Interviewer: The target is a type II toxin-antitoxin system PemK/MazF family toxin from Betaproteobacteria: MYEAGSIVLIPFPFSDLSSSKRRPVLMLTTADARNDFIAMPLTSKPQPSPSLALTAGPLPEGGHLPLASWIKTDTAFSLSTTQVIKTLGRISEENRIYCVQQFCRYLRQGR

The starting nanobody, numbered sequentially like the target, is: QVQLVESGGGLVQSGDSLRLSCTASGRTSNILLMGWYRQAPGKRRELVADISSGGDTDYADSVKGRFTISRDNTKDTVYLQMNSLKPEDTAVYYCNALTWETMEDYWGKGTQVTVSS

The predicted pose of the binder on its target:
């Protein structure tokens, strides 16, 4: 079972058989009854607001990141748990809520 | 860029043990995930085991309880301890590393493991 706040690897581009790269995403939600969850992308490139910076090293609820990372809190999309390759760690509940709040604020601005 | 060098393959009998090792060199501080895949003739390459930079491990169901992945203190070398080997474990075993910055996979040349009955 995948918990909200988990950072997981997914295929990208979503691969059939030819080739795929694996990409990290934050699970904003756990899976619903159809095994779908809402995710935000992570990147190793510094991002302007809205974003959340994560320092390299241990994550608060388990796991580890080798380099500093940024969650893009202006971007959300739906994925299926069947696409999850591996769990890398989990951010704090406080930081998960922050990401939700940043996304909601972004949407309210309508930009 | 990362280079991977495997060692430890060979021919053994059913029930024996082998230990594979893989050493990464180059830009190793950016490795997120290291692990082992295997490919038997006529089959697709499959994950055997991997270990994340935080130490989290995953195993294929077919090897759970028999194989153990581990890493040295520098995190540049991973090991695969293979116990209770079966003929079905016969394959070329490839080391893999996934880098965080580019999200690129790097592969070793592979090492043959052959388990006779």
């Amino acid at each position: 079972m995948y918990e909200a706040g988990s950072i997981v690897l997914i295929p990208f581009p979503f691969s059939d058989l030819s080739s795929s790269k694996r990409r990290p995403v934050l699970m904003l939600t756990t899976a619903d009854a159809r095994n779908d969850f809402i995710a935000m992308p992570l990147t190793s490139k510094p991002q302007p607001s809205p974003s959340l910076a994560l320092t390299a090293g241990p994550l608060p609820e388990g796991g580890h990141l080798p380099l500093a990372s940024w969650i893009k809190t202006d971007t959300a999309f739906s994925l299926s748990t069947t696409q999850v390759i591996k769990t890398l760690g989990r951010i704090s509940e406080e930081n998960r809520i922050y990401c939700v709040q940043q996304f909601c604020r972004y949407l309210r601005q309508g930009r | 860029q990362v280079q991977l060098v495997e060692s430890g393959g060979g021919l053994v009998q059913s029930g024996d043990s082998l230990r594979l090792s893989c050493t990464a060199s180059g830009r190793t501080s950016n490795i997120l995930l290291m692990g082992w895949y295997r490919q038997a003739p006529g089959k697709r390459r499959e994950l055997v085991a991997d270990i994340s930079s935080g130490g989290d491990t995953d195993y294929a169901d077919s090897v759970k309880g028999r194989f153990t992945i581990s890493r040295d203190n520098t995190k540049d070398t991973v090991y695969l301890q293979m116990n209770s080997l079966k003929p079905e474990d016969t394959a070329v075993y490839y080391c893999n590393a996934l880098t965080w910055e580019t999200m690129e996979d790097y592969w070793g040349k592979g090492t043959q493991v052959t388990v006779s009955s």

Designer: All structures and changes in binding here are computed, and none is confirmed by measurement.

Interviewer: The first variant is L32T/L98V. In the binder, CDR1's L32 rests against target L9, P66 and L88, and CDR3's L98 against target R22. What happens?

Designer: Predicted binding is far weaker, and no reliable complex emerges. Both replacements are shorter and branch near the backbone, so either may fall short of the surface leucine covers.

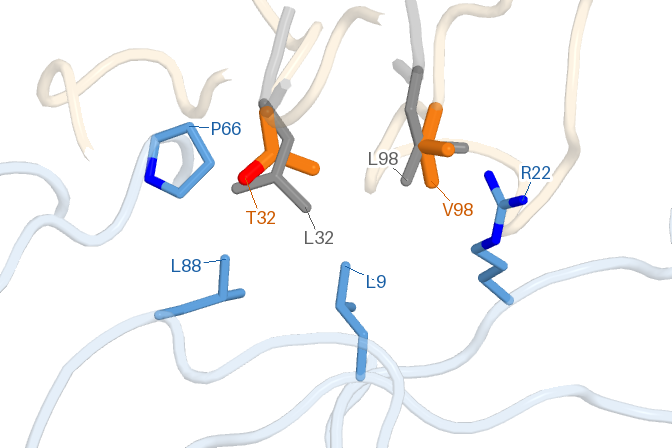
L32T/L98V near target L9, R22, P66 and L88, with old side chains gray, new ones orange and target residues blue. Dashes in these pictures mark polar contacts in a single prediction; the text follows the consensus of the predictions, so the two can differ.

Interviewer: What about N30S in CDR1, where the asparagine lies against target L67?

Designer: It ranks higher and becomes the parent. Serine still touches L67. Elsewhere, binder D56 gains a backbone hydrogen bond to target K86, and binder L98 takes over from L32 against target L9. The smaller residue may let the loops settle differently.

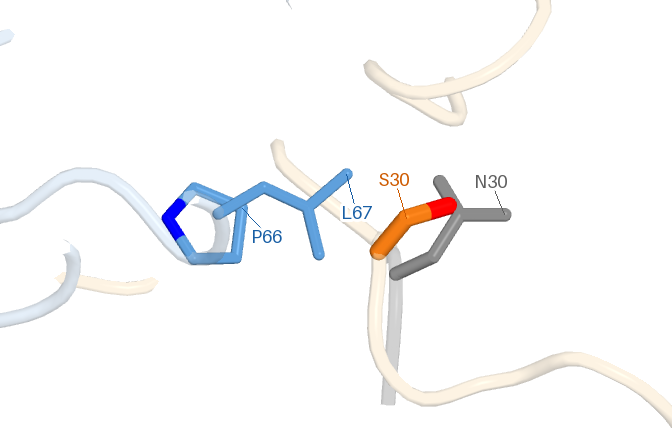
N30S beside target P66 and L67.

Interviewer: And S53P/L98R? CDR2's S53 hydrogen-bonds to target H64, while L98 now meets target L9 and R22.

Designer: The calculation strongly disfavors it and finds no convincing pose. Proline lacks serine's hydroxyl, and arginine brings positive charge toward R22. Either could be responsible.

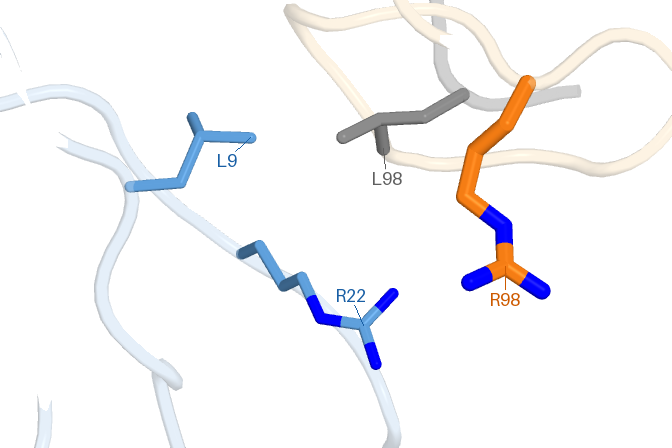
L98R with target L9 and R22.

Interviewer: How does G54S/D105E fare? CDR2's G54 only grazes target H64, and CDR3's D105 forms a salt bridge with target R22.

Designer: It gives a large predicted loss, with the binder's placement uncertain. Glutamate keeps the charge but may overshoot the bridge, or position 54 may not accept a side chain.

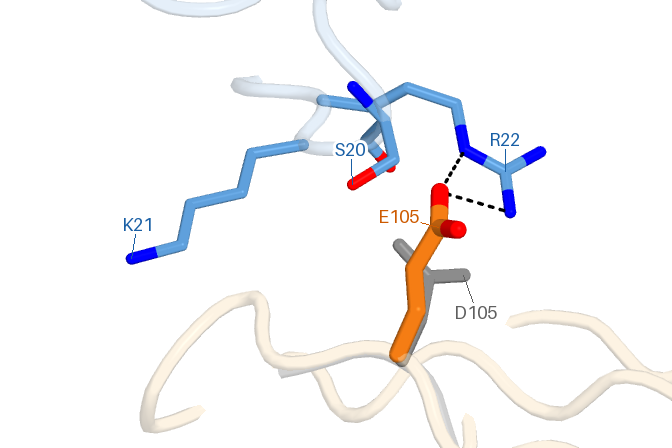
D105E near target S20, K21 and R22.

Interviewer: Suppose that glycine by target H64 changes alone, as G54L?

Designer: Predicted affinity decreases sharply, again without a dependable pose. This time the swap is isolated. The turn probably needs glycine's small size or backbone freedom, which would also fit the serine result.

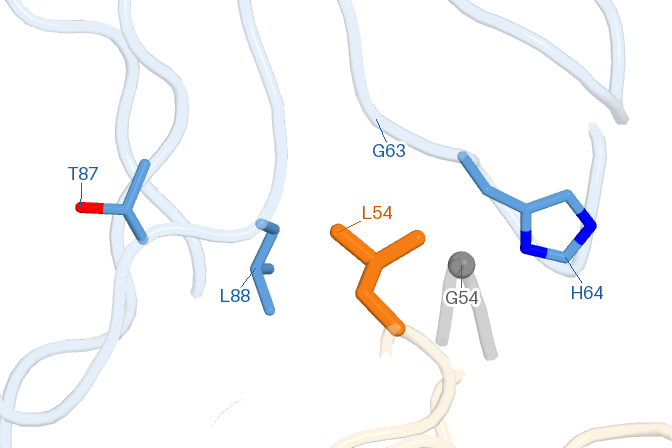
G54L amid target G63, H64, T87 and L88.

Interviewer: Next is S29K/L33P in CDR1. S29 brushes target P66 and L67, and L33 leans on target K86.

Designer: That ranks far lower, and its contacts cannot be trusted. Proline may distort the backbone beside L32, while lysine adds charge near a nonpolar patch. Their effects can't be separated.

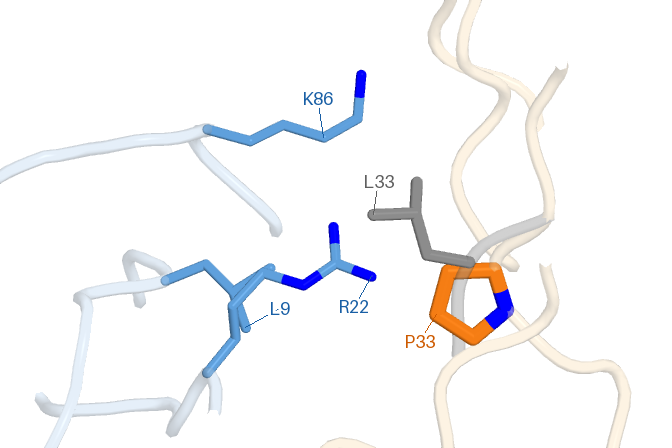
L33P, overlaid on the parent's pose, with target L9, R22 and K86.

Interviewer: What of L98N/W100Y? L98 touches target L9 and R22. CDR3's W100 lies among target P24, L42, T43, S44, P66 and L67, hydrogen-bonding to S69 and, through its backbone, to S44.

Designer: Predicted binding is much weaker. Tyrosine keeps the packing and the S69 bond, and bonds to T43's backbone instead of S44. N98 loses L9, and binder N96 loses its hydrogen bond to target R22. A polar residue may suit position 98 poorly, though both swaps remain suspects.

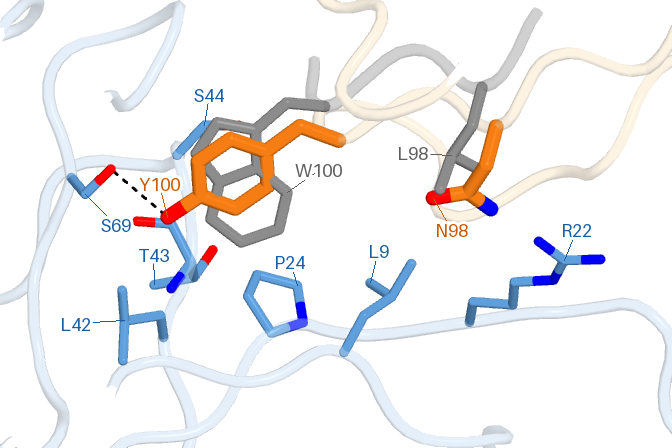
L98N/W100Y with target L9, R22, P24, L42, T43, S44 and S69.

Interviewer: And W100Y/T102N? The tryptophan sits in that same pocket, and CDR3's T102 has no lasting target contact.

Designer: This is a predicted gain, and both swaps enter the parent. Y100 contacts target P24, S44 and L65 through L67, keeping the S44 and S69 hydrogen bonds. N102 makes no steady contact either. Neither swap can claim the credit, but tyrosine evidently fits, which points to L98N in the previous loss.

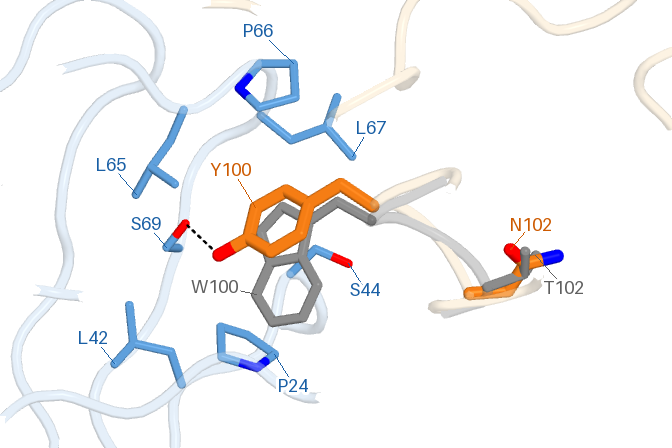
W100Y/T102N with target P24, L42, S44, L65, P66, L67 and S69.

Interviewer: What does L32F/E101D do? L32 nestles against target P66 and L88, and the backbone of CDR3's E101 hydrogen-bonds to target S44 and K45.

Designer: It is heavily disfavored by the calculation, leaving no credible arrangement. Phenylalanine may be too bulky for leucine's spot, or aspartate may alter the loop presenting those backbone bonds.

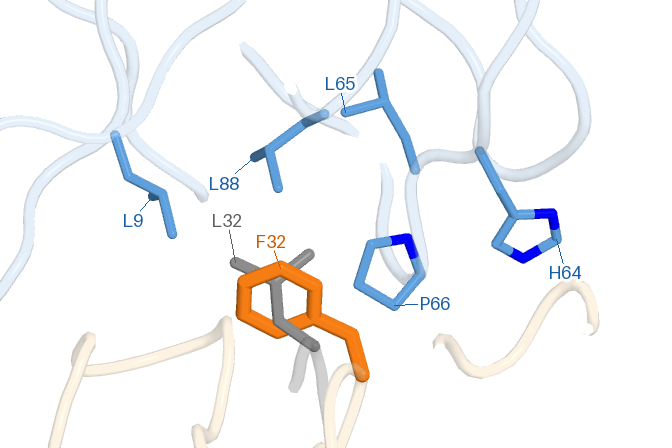
L32F among target L9, H64, L65, P66 and L88.

Interviewer: Then D56Y/M103Q? CDR2's D56 has that backbone bond to target K86, and CDR3's M103 touches target P24.

Designer: Predicted affinity decreases. Y56 keeps its bond, spreads over target G63, T87 and L88, and hydrogen-bonds to G63's backbone. But Q103 touches target R23 instead of P24, and binder Y100 and E101 both lose their backbone bonds to target S44. The added CDR2 contacts apparently don't make up for a disturbed CDR3.

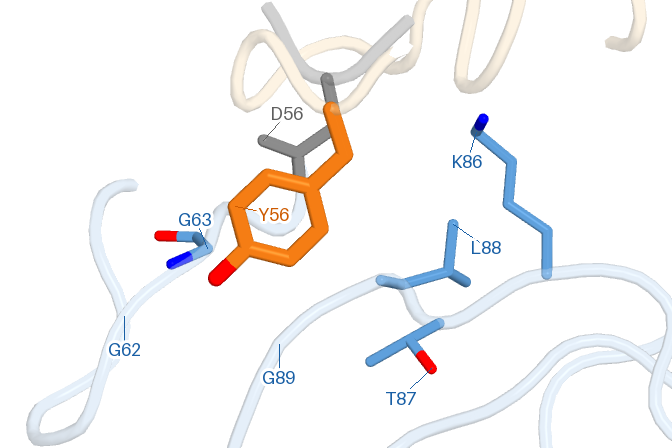
D56Y near target G62, G63, K86, T87, L88 and G89.

Interviewer: How about T99L/E101S in CDR3? T99 makes no consistent target contact, and E101 has its backbone bonds to target S44 and K45.

Designer: The calculation favors it, so it becomes the parent. S101 retains the S44 bond but not the K45 bond, and L99 has no steady partner. The contacts don't explain the gain, though they suggest position 101 works mainly through its backbone.

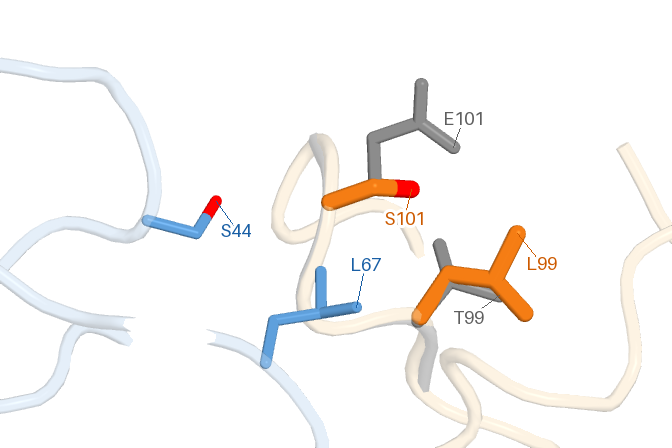
T99L/E101S with target S44 and L67.

Interviewer: And L33A/L98V, where the binder's leucines lie against target K86 and R22, respectively?

Designer: The predicted loss is large, with no well-defined complex. Lysine and arginine have hydrocarbon stems that leucine can cover, and trimming either leucine may give up that packing.

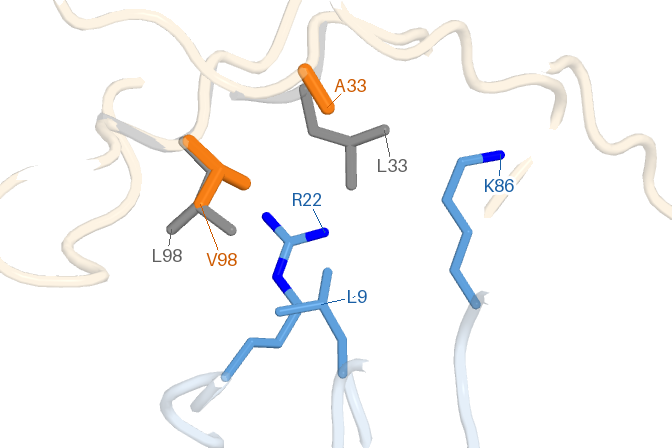
L33A/L98V, superimposed on the parent's pose, with target L9, R22 and K86.

Interviewer: What about Y100R alone? The tyrosine contacts target S44 and L65 through L67, and hydrogen-bonds to S44 and S69.

Designer: It ranks far lower, and the binder finds no reliable position. Tryptophan and tyrosine both occupy this largely nonpolar pocket, so a flexible, charged chain is probably a poor substitute for a ring.

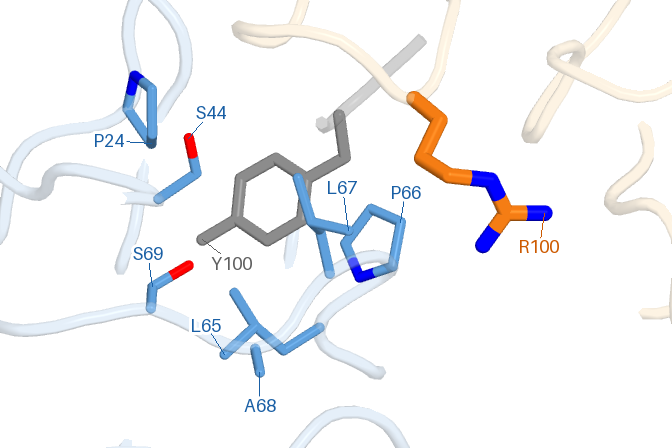
Y100R with target P24, S44, L65, P66, L67, A68 and S69.

Interviewer: And S53T/Y100W? S53 both touches and hydrogen-bonds to target H64, and Y100 holds the pocket just described.

Designer: Predicted binding weakens greatly. T53 still touches H64 but loses the hydrogen bond. W100 fills the pocket and bonds to S69, but lacks the backbone bond to S44. Since earlier parents accommodate tryptophan, I suspect threonine's extra methyl misdirects its hydroxyl, although the reversion may contribute.

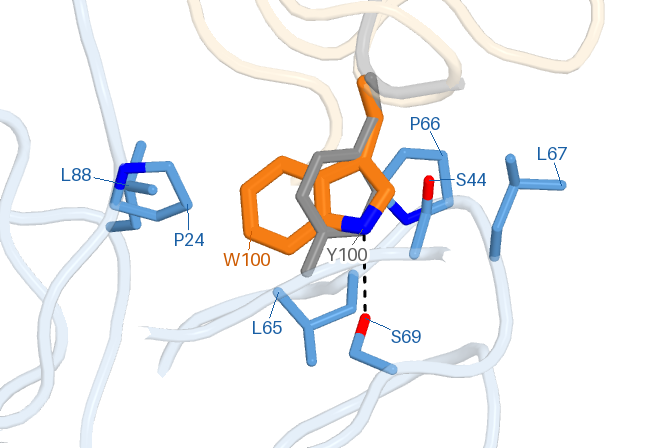
Y100W with target P24, S44, L65, P66, L67, S69 and L88.

Interviewer: What happens with D50Y/S53D? CDR2's D50 forms a salt bridge with target K86, and S53 bonds to target H64.

Designer: Predicted affinity drops steeply, and no trustworthy pose remains. Tyrosine removes a charge partner for K86 and adds bulk, while aspartate may not reproduce serine's bond. Either could matter.

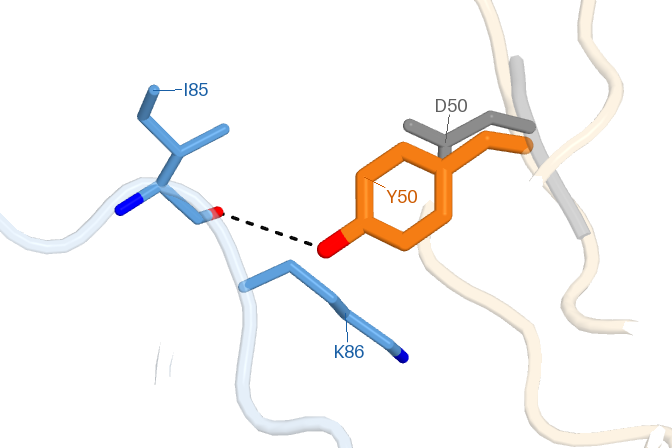
D50Y beside target I85 and K86.

Interviewer: And L32E/E104D? L32 sits on target P66 and L88, and CDR3's E104 makes a salt bridge with target K21.

Designer: It is strongly disfavored by the calculation, with the pose unresolved. Glutamate would put charge on a nonpolar patch, and the shorter aspartate may struggle to reach K21.

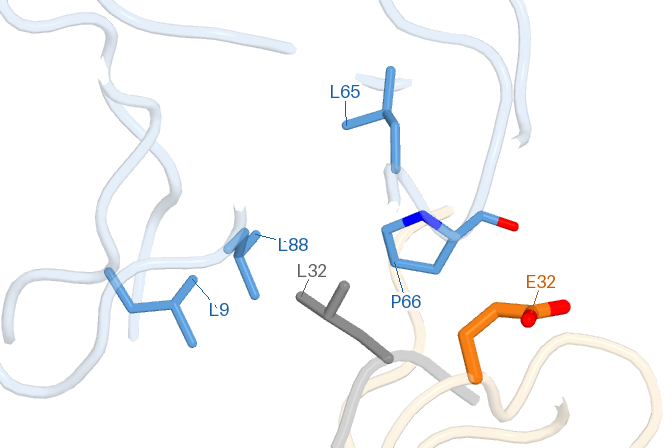
L32E near target L9, L65, P66 and L88.

Interviewer: Which design comes out best overall?

Designer: The one carrying N30S/T99L/W100Y/E101S/T102N, with a confidently modelled interface and far stronger predicted binding than the start: QVQLVESGGGLVQSGDSLRLSCTASGRTSSILLMGWYRQAPGKRRELVADISSGGDTDYADSVKGRFTISRDNTKDTVYLQMNSLKPEDTAVYYCNALLYSNMEDYWGKGTQVTVSS

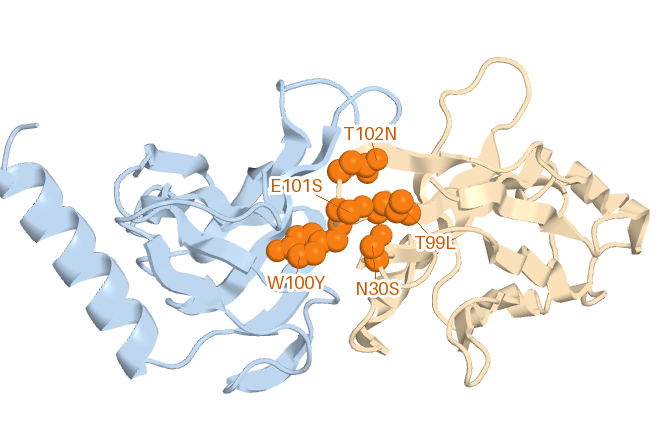
The whole final complex, target pale blue and binder pale orange, with side chains that differ from the start as orange spheres.

Interviewer: So what does this target want from a binder?

Designer: The predictions favor an aromatic ring at binder position 100, tyrosine in the best design, lying against the target's L65 to L67 loop and hydrogen-bonding to S69. The backbone at binder positions 100 and 101 engages target S44.

They favor keeping acidic partners for the target's basic strand residues: binder D50 and D58 for K86, E104 for K21, and D105 for R22, which also bonds to binder N96. Medium-sized nonpolar side chains supply the packing: binder L32 on target P66 and L88, L33 on K86, L98 on R22, and M103 on R23 and P24. Small residues suit the remaining spots, with binder S30 beside target L67, and S53 and G54 by target H64.

The calculation disfavors leucine at binder position 54 and arginine at 100 even as single swaps. Replacing the three interface leucines, S53 or the salt-bridging acids also looks risky, even conservatively, though that evidence comes from paired swaps. The room for change appears to lie at binder positions 30, 99, 101 and 102, around a preserved core of contacts.